Fitting a nanobody to a bacterial DUF3291 protein

The surface this nanobody covers on its target, a bacterial DUF3291 domain-containing protein, has two parts. One is helical and mixes a tyrosine and small nonpolar residues with positively charged side chains. The other is a proline-rich loop near the end of the chain.

Target sequence: MTDYHLAELNIARFRLPMADPVNADFVNALDRVNALADGSEGFVWRLTGDAGNAMDIHAFADPNVAINMSVWRDIDALAAYTYRNPEHLAIMRRRKEWFEKMELSVVLWWVPAGHIPTVAEAIDRLERLRRTGPHAEAFTFSRPFPAPGQEAPEPVLDSCA

Starting nanobody sequence: QVQLQESGGGLVQPGGSLRLSCTASESKSIPLSMGWYRQISGKERELVARIRVADGDTDYSDSVKGRFTITRDNTKNTVYLQMNSLKRGDTAVYYCNAHVVRSVRAWDIWGQGTQVTVSS

Modelled complex:
């Protein structure tokens, strides 16, 4: 119970139902994008349904709302996948073709190492983020927080160091 | 640590155009967003345009909407600011900015600044 991992939930709302042909490029990329995450440094776990992805998991009344959830060793591992993986970025840059714009659609939180978060837990963290803004129990990449009982490392700000 | 290399700028007549560029060096710190702020003489630095790295979403100040366009070339870690229909009020030092994350800290990195002068 001394180690923590980072959990991440993201949600998105399809403009048209997932089976609509307009979504084909997104749907056809799912296995490849998931395999990239699975092979990334610091990857721990991702939410899957019967088909090996999360698209058949219905957590909201609106059937067009998709969820995705994963656990990573730390924020650096998740950020490297999210912001530097060129295949992941290529899909994210096309998201407007498939998904509506949504505010506060990503939440991060710490879980004890070995804990597998539930969908209910993740939705609670998203709602807390939306209600109060980023804080130690629900935050974002741009406002990160250290794990419980830990302090942020000293920043490396000197370009000569 | 990310370093920002700026280029572009200079002297232009009102109504003219300029394009600024800014390239982020490779680093363990990961850029979440990049953009430009400007400092008009005697005033505080203000946002001009910003682009999110992950999804390309943009944010503009009201004073430049419709005239300036920010874009990003992911293969080069470079952002561009196309400045059209320039006005004398756009005269300022333009600073490239990157909001970066590493570990559980996020902070801003700044370029050295590029003078843009709009005069008749």
């Amino acid at each position: 119970m001394t180690d923590y991992h980072l959990a991440e939930l993201n949600i998105a709302r399809f403009r048209l139902p997932m089976a609509d042909p307009v979504n084909a490029d997104f749907v056809n990329a799912l296995d490849r994008v998931n395999a990239l995450a699975d092979g990334s440094e610091g990857f721990v776990w991702r939410l899957t349904g019967d088909a090996g992805n999360a698209m058949d998991i219905h957590a909201f009344a609106d059937p067009n709302v998709a969820i995705n959830m994963s656990v990573w060793r730390d924020i650096d591992a998740l950020a490297a996948y999210t912001y530097r993986n060129p295949e992941h970025l290529a899909i994210m840059r096309r998201r407007k073709e498939w998904f509506e714009k949504m505010e506060l659609s990503v939440v991060l939180w710490w879980v004890p190492a070995g804990h597998i978060p539930t969908v209910a837990e993740a939705i609670d963290r998203l709602e807390r983020l939306r209600r109060t803004g980023p804080h130690a129990e629900a935050f974002t990449f741009s406002r990160p927080f250290p794990a419980p009982g830990q302090e942020a490392p000293e920043p490396v700000l000197d370009s000569c160091a | 640590q990310v370093q920002l290399q700026e280029s572009g700028g200079g002297l232009v007549q009102p109504g003219g155009s300029l394009r600024l560029s800014c390239t982020a060096s490779e680093s363990k710190s990961i850029p979440l967003s990049m953009g430009w702020y400007r400092q008009i003489s005697g005033k505080e630095r203000e946002l001009v345009a910003r682009i999110r790295v992950a999804d390309g979403d943009t944010d503009y100040s009201d004073s430049v909407k419709g005239r300036f366009t920010i874009t990003r070339d992911n293969t080069k870690n470079t952002v561009y600011l196309q400045m059209n229909s320039l006005k004398r009020g756009d005269t300022a030092v333009y600073y490239c900015n990157a909001h970066v994350v590493r570990s559980v800290r996020a902070w801003d990195i700044w370029g050295q600044g590029t003078q843009v002068t709009v005069s008749s």

All structures and outcomes here are a model's predictions, and none has been measured. Residues are numbered sequentially along each chain, not by an antibody scheme. Each design modifies the running best, initially the starting binder, and its mutations carry forward only if the prediction improves. CDR1, CDR2 and CDR3 are the binder's recognition loops.

What happens with phenylalanine in place of the binder's Asp55, in CDR2, and methionine in place of Trp107, in CDR3? Predicted affinity decreases sharply. Asp55 lay against target Arg95, while Trp107 had no steady partner. Removing a negative charge beside arginine may be costly, but the model cannot place this variant reliably, so its contacts are unknown.

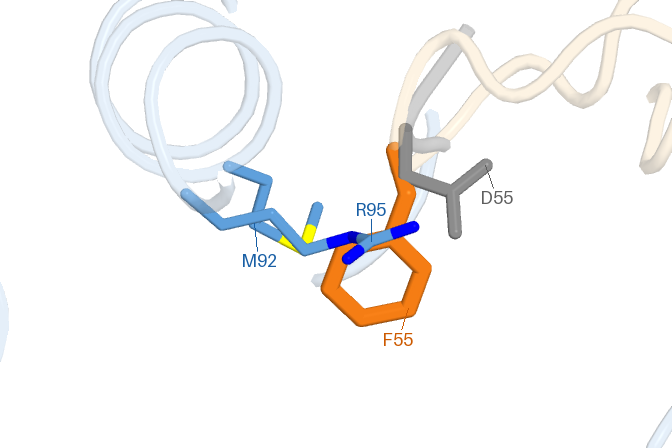
Phenylalanine (orange) replaces binder Asp55 (gray) near target Met92 and Arg95 (blue). Each close-up shows one of several predicted models, with close polar atoms joined by dashes; the text goes by what most predictions agree on, which may be fewer bonds.

How does the binder fare with leucine in place of Ala54 in CDR2, plus glycine in place of Ser103 and serine in place of Ala106 in CDR3? Predicted affinity increases greatly, making this the running best. Alanine reached only target Tyr83, whereas leucine also meets Thr82 and Met92, plausibly filling a largely nonpolar patch. Binder Gly103 keeps the backbone hydrogen bond to target Asp76 but leaves Pro153. Binder Ser106 stays against target Pro144 and, like binder His99, gains a hydrogen bond to the backbone of target Ser142. Either the packing or the bonding could account for the gain.

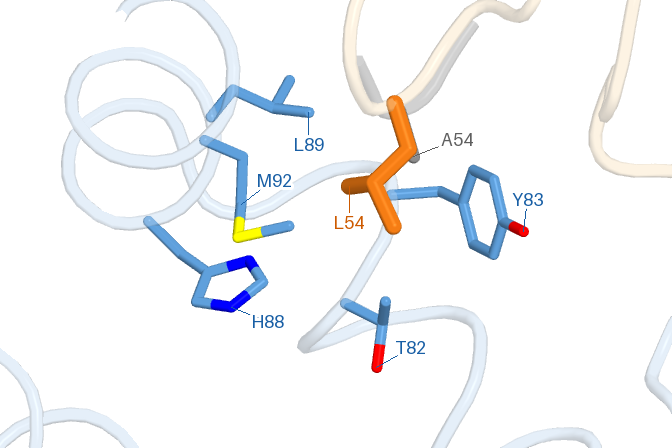
Leucine replaces binder Ala54 among target Thr82, Tyr83, His88, Leu89 and Met92.

What about histidine in place of the binder's Ser29, in CDR1, and serine in place of Asp57, in CDR2? The pair is computed to be strongly unfavorable. The backbone of Ser29 hydrogen-bonded to target Arg84, and binder Asp57 formed a salt bridge with target Lys101. No dependable complex emerges, but neutral serine cannot preserve that charge pair, which may contribute.

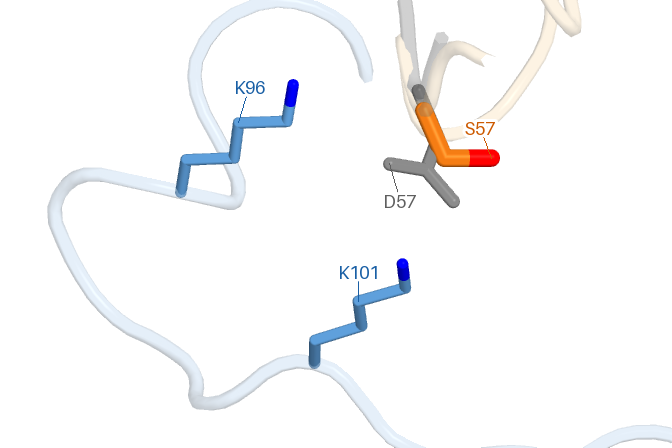
Serine replaces binder Asp57 near target Lys96 and Lys101, overlaid on the earlier pose.

What follows from valine in place of the binder's Ile30, in CDR1, and aspartate in place of Gly56, in CDR2? Predicted affinity increases, and both mutations join the running best. Glycine only grazed target Lys96, while aspartate forms a salt bridge with target Arg93. Valine retains target Ala79 and Tyr83 but loses Arg84, and binder Asn74 loses its hydrogen bond to target Arg93. The new charge pair may outweigh these losses, though it is not tested alone.

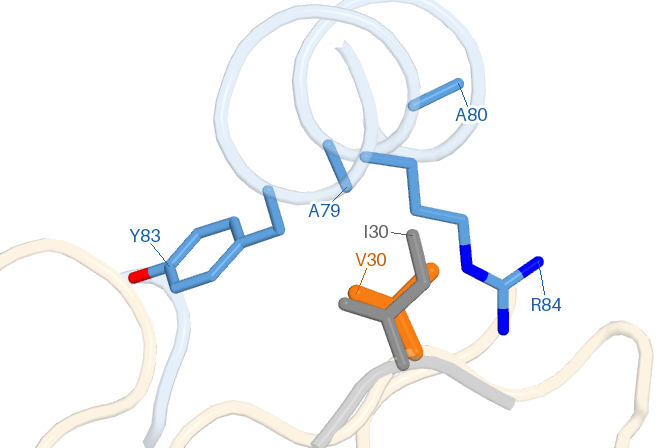
Valine replaces binder Ile30 beside target Ala79, Ala80, Tyr83 and Arg84.

How does the binder respond to histidine in place of Ser29, threonine in place of Leu54 and tyrosine in place of Asp55? There is a large decrease in predicted affinity. The original residues met target Arg84, the Tyr83 patch and Arg95, respectively. The new arrangement is uncertain, but threonine offers less nonpolar surface and tyrosine removes a negative charge, and either could hurt.

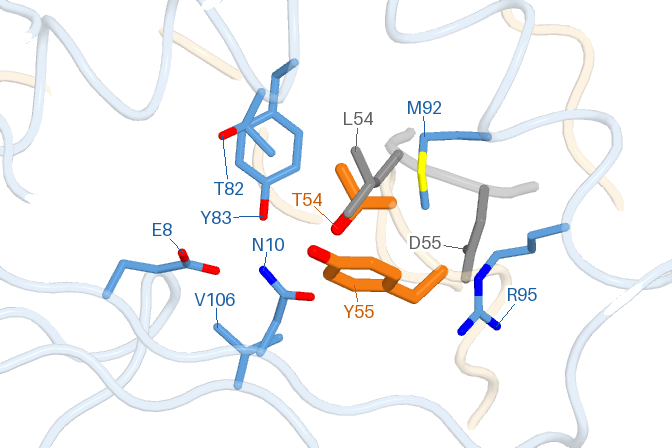
Threonine and tyrosine replace binder Leu54 and Asp55, with target residues including Thr82, Tyr83, Met92 and Arg95.

What if the binder has aspartate in place of Arg52 in CDR2, with lysine in place of His99 and serine in place of Val104 in CDR3? This design is computed to be favorable and becomes the running best. Asp52 just brushes target Tyr83, where arginine had no steady contact. Lysine loses histidine's hydrogen bond to target Ser142, and serine keeps target Pro146 while leaving Phe145 and Ala152. Elsewhere, binder Val30, Val101 and Arg105 gain contact with target Arg84, Ile75 and Ala152, respectively. These mixed changes do not clearly explain the result, though a more negative CDR2 may suit the positive surface it faces.

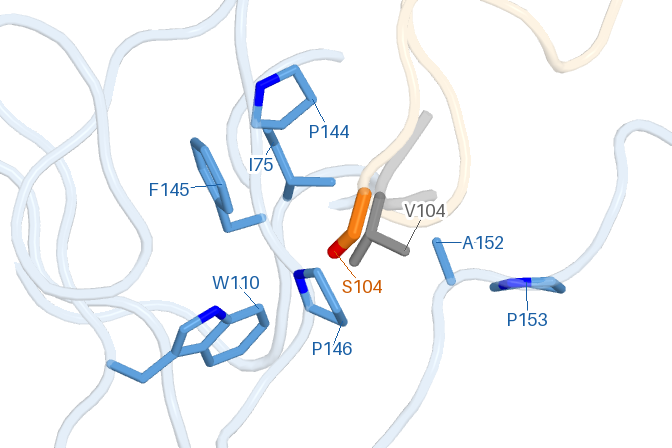
Serine replaces binder Val104 near target Pro144, Phe145, Pro146 and Ala152.

What comes of phenylalanine in place of Leu54, glutamate in place of Asp56 and serine in place of Asp57, all in the binder's CDR2? Predicted affinity decreases steeply. Leucine occupied the target's Tyr83 patch, and the aspartates formed salt bridges with target Arg93, Lys96 and Lys101. Without a trustworthy pose, the rigid ring, the longer acid and the missing charge all remain possible causes.

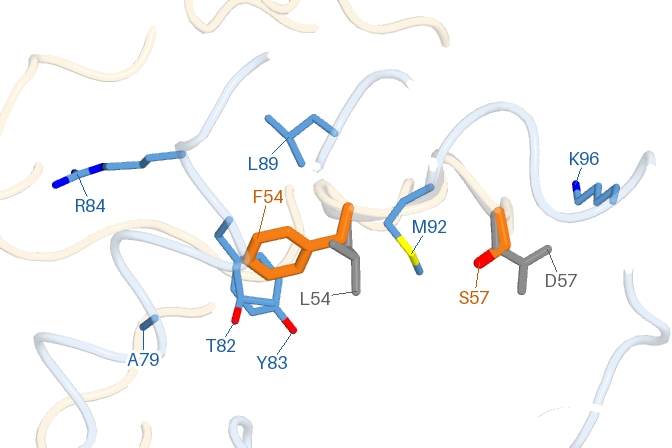
Phenylalanine and serine replace binder Leu54 and Asp57 on the earlier pose, near target Tyr83, Met92 and Lys96.

How about leucine in place of Val30 and methionine in place of Leu32 in the binder's CDR1, with tryptophan in place of Leu54? The combination is computed to be highly unfavorable. All three original residues touched target Tyr83, and binder Leu32 also reached target Phe141 and Ser142. Longer or bulkier side chains may crowd the tyrosine, although the modelled placement is too doubtful to confirm it.

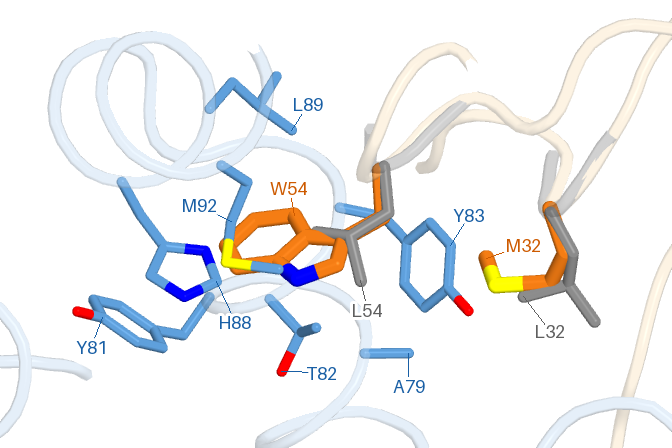
Tryptophan and methionine replace binder Leu54 and Leu32 on the earlier pose, near target Thr82, Tyr83 and Met92.

What is the effect of aspartate in place of the binder's Ser29, isoleucine in place of Leu54 and phenylalanine in place of Ser104? Predicted affinity decreases. Aspartate keeps the backbone bond to target Arg84, isoleucine adds target His88 and Leu89, and phenylalanine adds target Phe145, Gln150 and Pro153. However, binder Val30, Val101 and Arg105 lose the contacts they recently gained, suggesting that extra local packing can disturb the fit elsewhere.

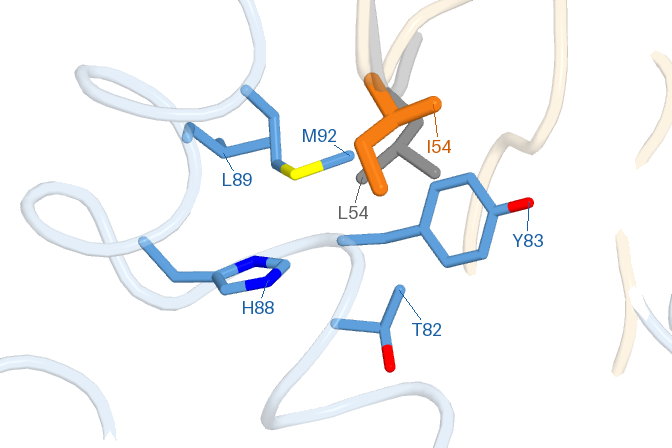
Isoleucine replaces binder Leu54 among target Thr82, Tyr83, His88, Leu89 and Met92.

Where do alanine in place of the binder's Leu32 and proline in place of Ser104 lead? They are computed to be very unfavorable. Leucine spanned target Tyr83, Phe141 and Ser142, and serine rested against target Pro146. The model finds no convincing fit. Alanine may be too short to link helix and loop, or proline may constrain CDR3 awkwardly.

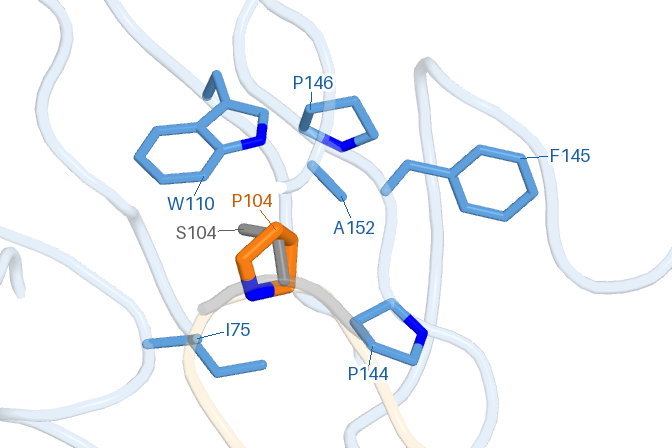
Proline replaces binder Ser104 on the earlier pose, near target Pro144, Phe145 and Pro146.

What about proline in place of the binder's Leu54, with the original valine in place of Ser104? A decrease in predicted affinity follows. Proline retains target Tyr83 and Met92 but loses Thr82. Valine adds target Phe145 and Pro153, yet binder Val101 and Arg105 again lose target Ile75 and Ala152. Since phenylalanine came with the same losses, a larger residue at binder position 104 may displace its neighbors.

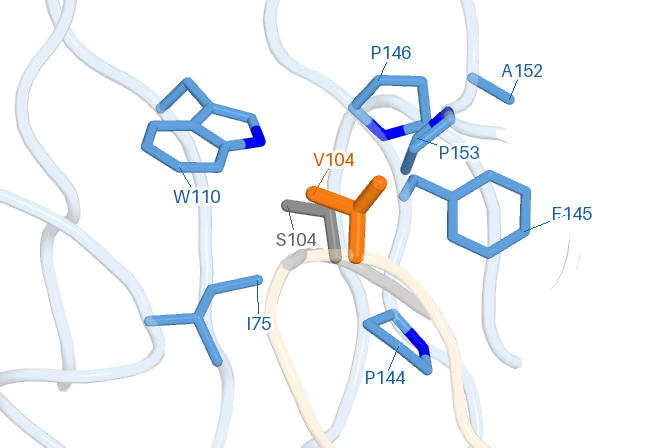
Valine replaces binder Ser104 near target Ile75, Phe145, Pro146, Ala152 and Pro153.

How do methionine in place of the binder's Leu54 and tryptophan in place of Asp55 compare? The design is computed to be unfavorable. Methionine keeps leucine's partners and adds target Leu89, while tryptophan meets target Met92 and Arg95, as aspartate did. Binder Asp57 trades its salt bridge with target Lys101 for one with Arg95. With packing preserved, the lost charge is a plausible cause.

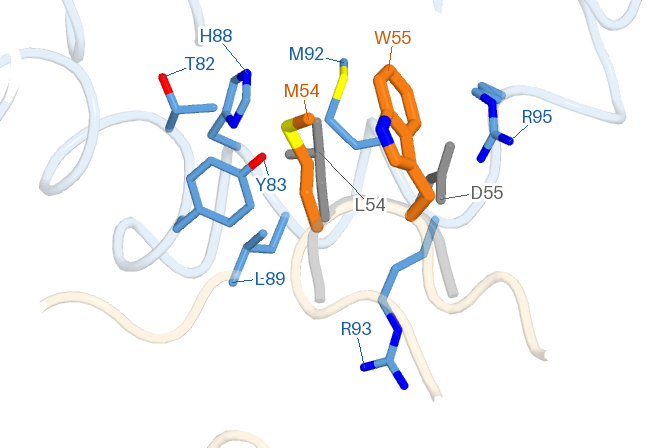
Methionine and tryptophan replace binder Leu54 and Asp55 beside target Tyr83, Leu89, Met92 and Arg95.

What happens to the binder with glutamate in place of Asp55, methionine in place of Arg105 and phenylalanine in place of Trp107? Its predicted affinity decreases. Glutamate gains a salt bridge with target Arg95, as does binder Arg102 with target Asp76. In CDR3, however, methionine touches only target Pro153, where arginine covered Ala152, Glu154 and Pro155, and phenylalanine loses tryptophan's contact with Pro155. Reduced coverage of the target loop may outweigh the new bridges.

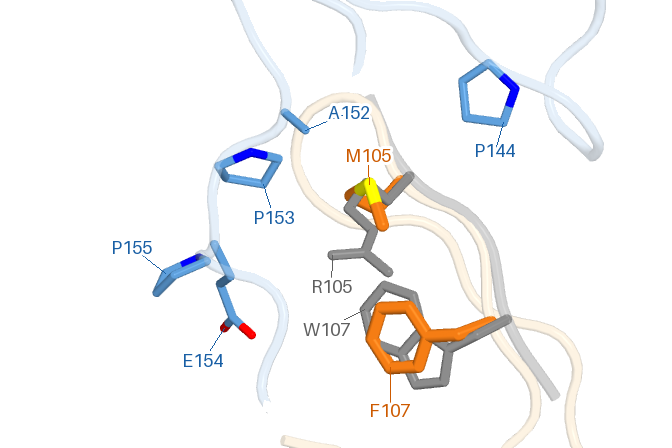
Methionine and phenylalanine replace binder Arg105 and Trp107 near target Ala152, Pro153, Glu154 and Pro155.

What of tyrosine in place of Ser27 in the binder's CDR1, serine in place of Lys99 and leucine in place of Arg105? Predicted affinity decreases greatly. Ser27 bonded through its backbone to target Arg84, lysine skimmed target Ser142, and arginine lay along the target loop. Leucine lacks arginine's reach and its charge near target Glu154, but the variant's position is too uncertain to assign a cause.

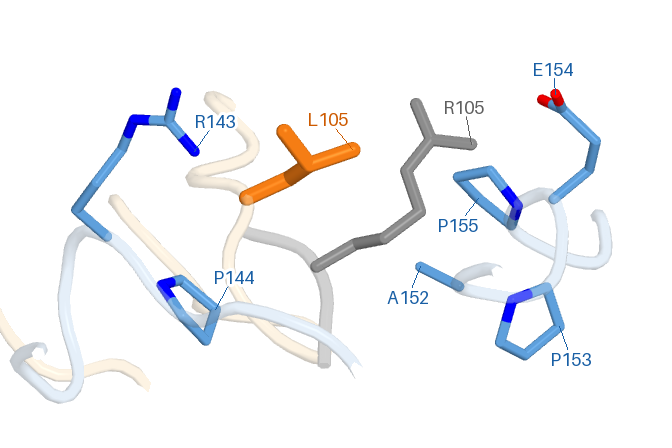
Leucine replaces binder Arg105 on the earlier pose, near target Ala152, Glu154 and Pro155.

What results from asparagine in place of the binder's Leu54 and phenylalanine in place of Asp56? These mutations are computed to be strongly unfavorable. The binder shifts, with asparagine keeping only target Tyr83 and phenylalanine touching target Arg93 without a salt bridge. A polar group now faces the nonpolar patch and a nonpolar group faces a charge, so both probably contribute.

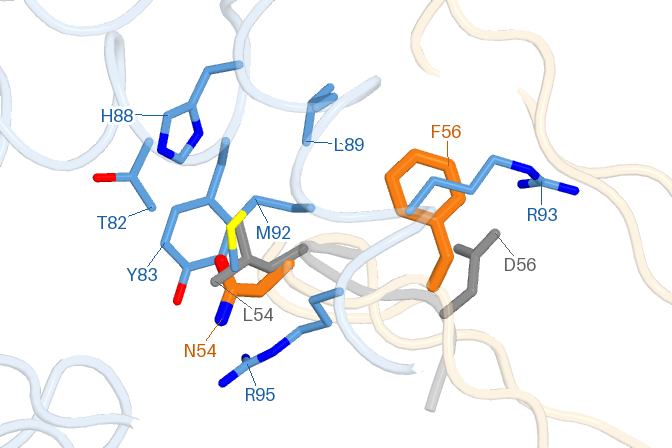
Asparagine and phenylalanine replace binder Leu54 and Asp56 near target Thr82, Tyr83, Met92 and Arg93.

The best design overall carries Val30, Asp52, Leu54, Asp56, Lys99, Gly103, Ser104 and Ser106. Its predicted affinity is far above that of the starting binder, and its interface is modelled with confidence.

Final sequence: QVQLQESGGGLVQPGGSLRLSCTASESKSVPLSMGWYRQISGKERELVARIDVLDDDTDYSDSVKGRFTITRDNTKNTVYLQMNSLKRGDTAVYYCNAKVVRGSRSWDIWGQGTQVTVSS

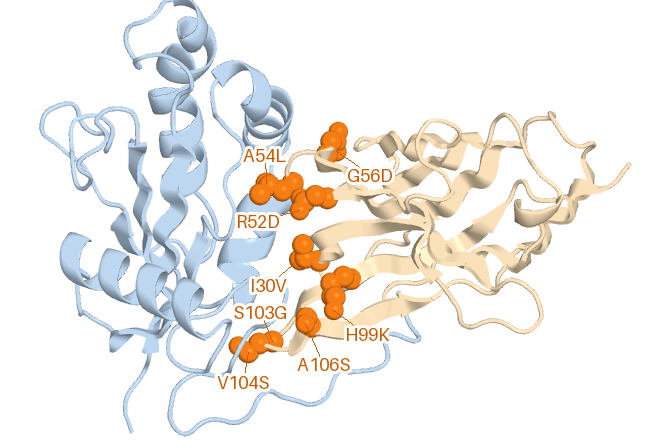
The final complex shows the target in pale blue, the binder in pale orange and the mutated side chains as orange spheres.

What does this target want from a binder? Every design changes several residues, so preferences at single positions are inferences. The predictions favor moderately sized nonpolar side chains around target Tyr83, supplied by binder Val30, Leu32, Val53 and Leu54. They also favor an acidic CDR2, with Asp55, Asp56 and Asp57 facing target Arg93, Arg95, Lys96 and Lys101. Backbone hydrogen bonds link binder Ser27 and Ser29 to target Arg84, and binder Gly103 to target Asp76.

Along the target's proline-rich loop, the predictions favor a binder with small Ser104, hydrogen-bonding Ser106, long, positive Arg105 and aromatic Trp107. They argue against removing the CDR2 acids, putting polar or aromatic residues at binder position 54, and adding bulk at position 104, since even extra contacts can come with lower predicted affinity.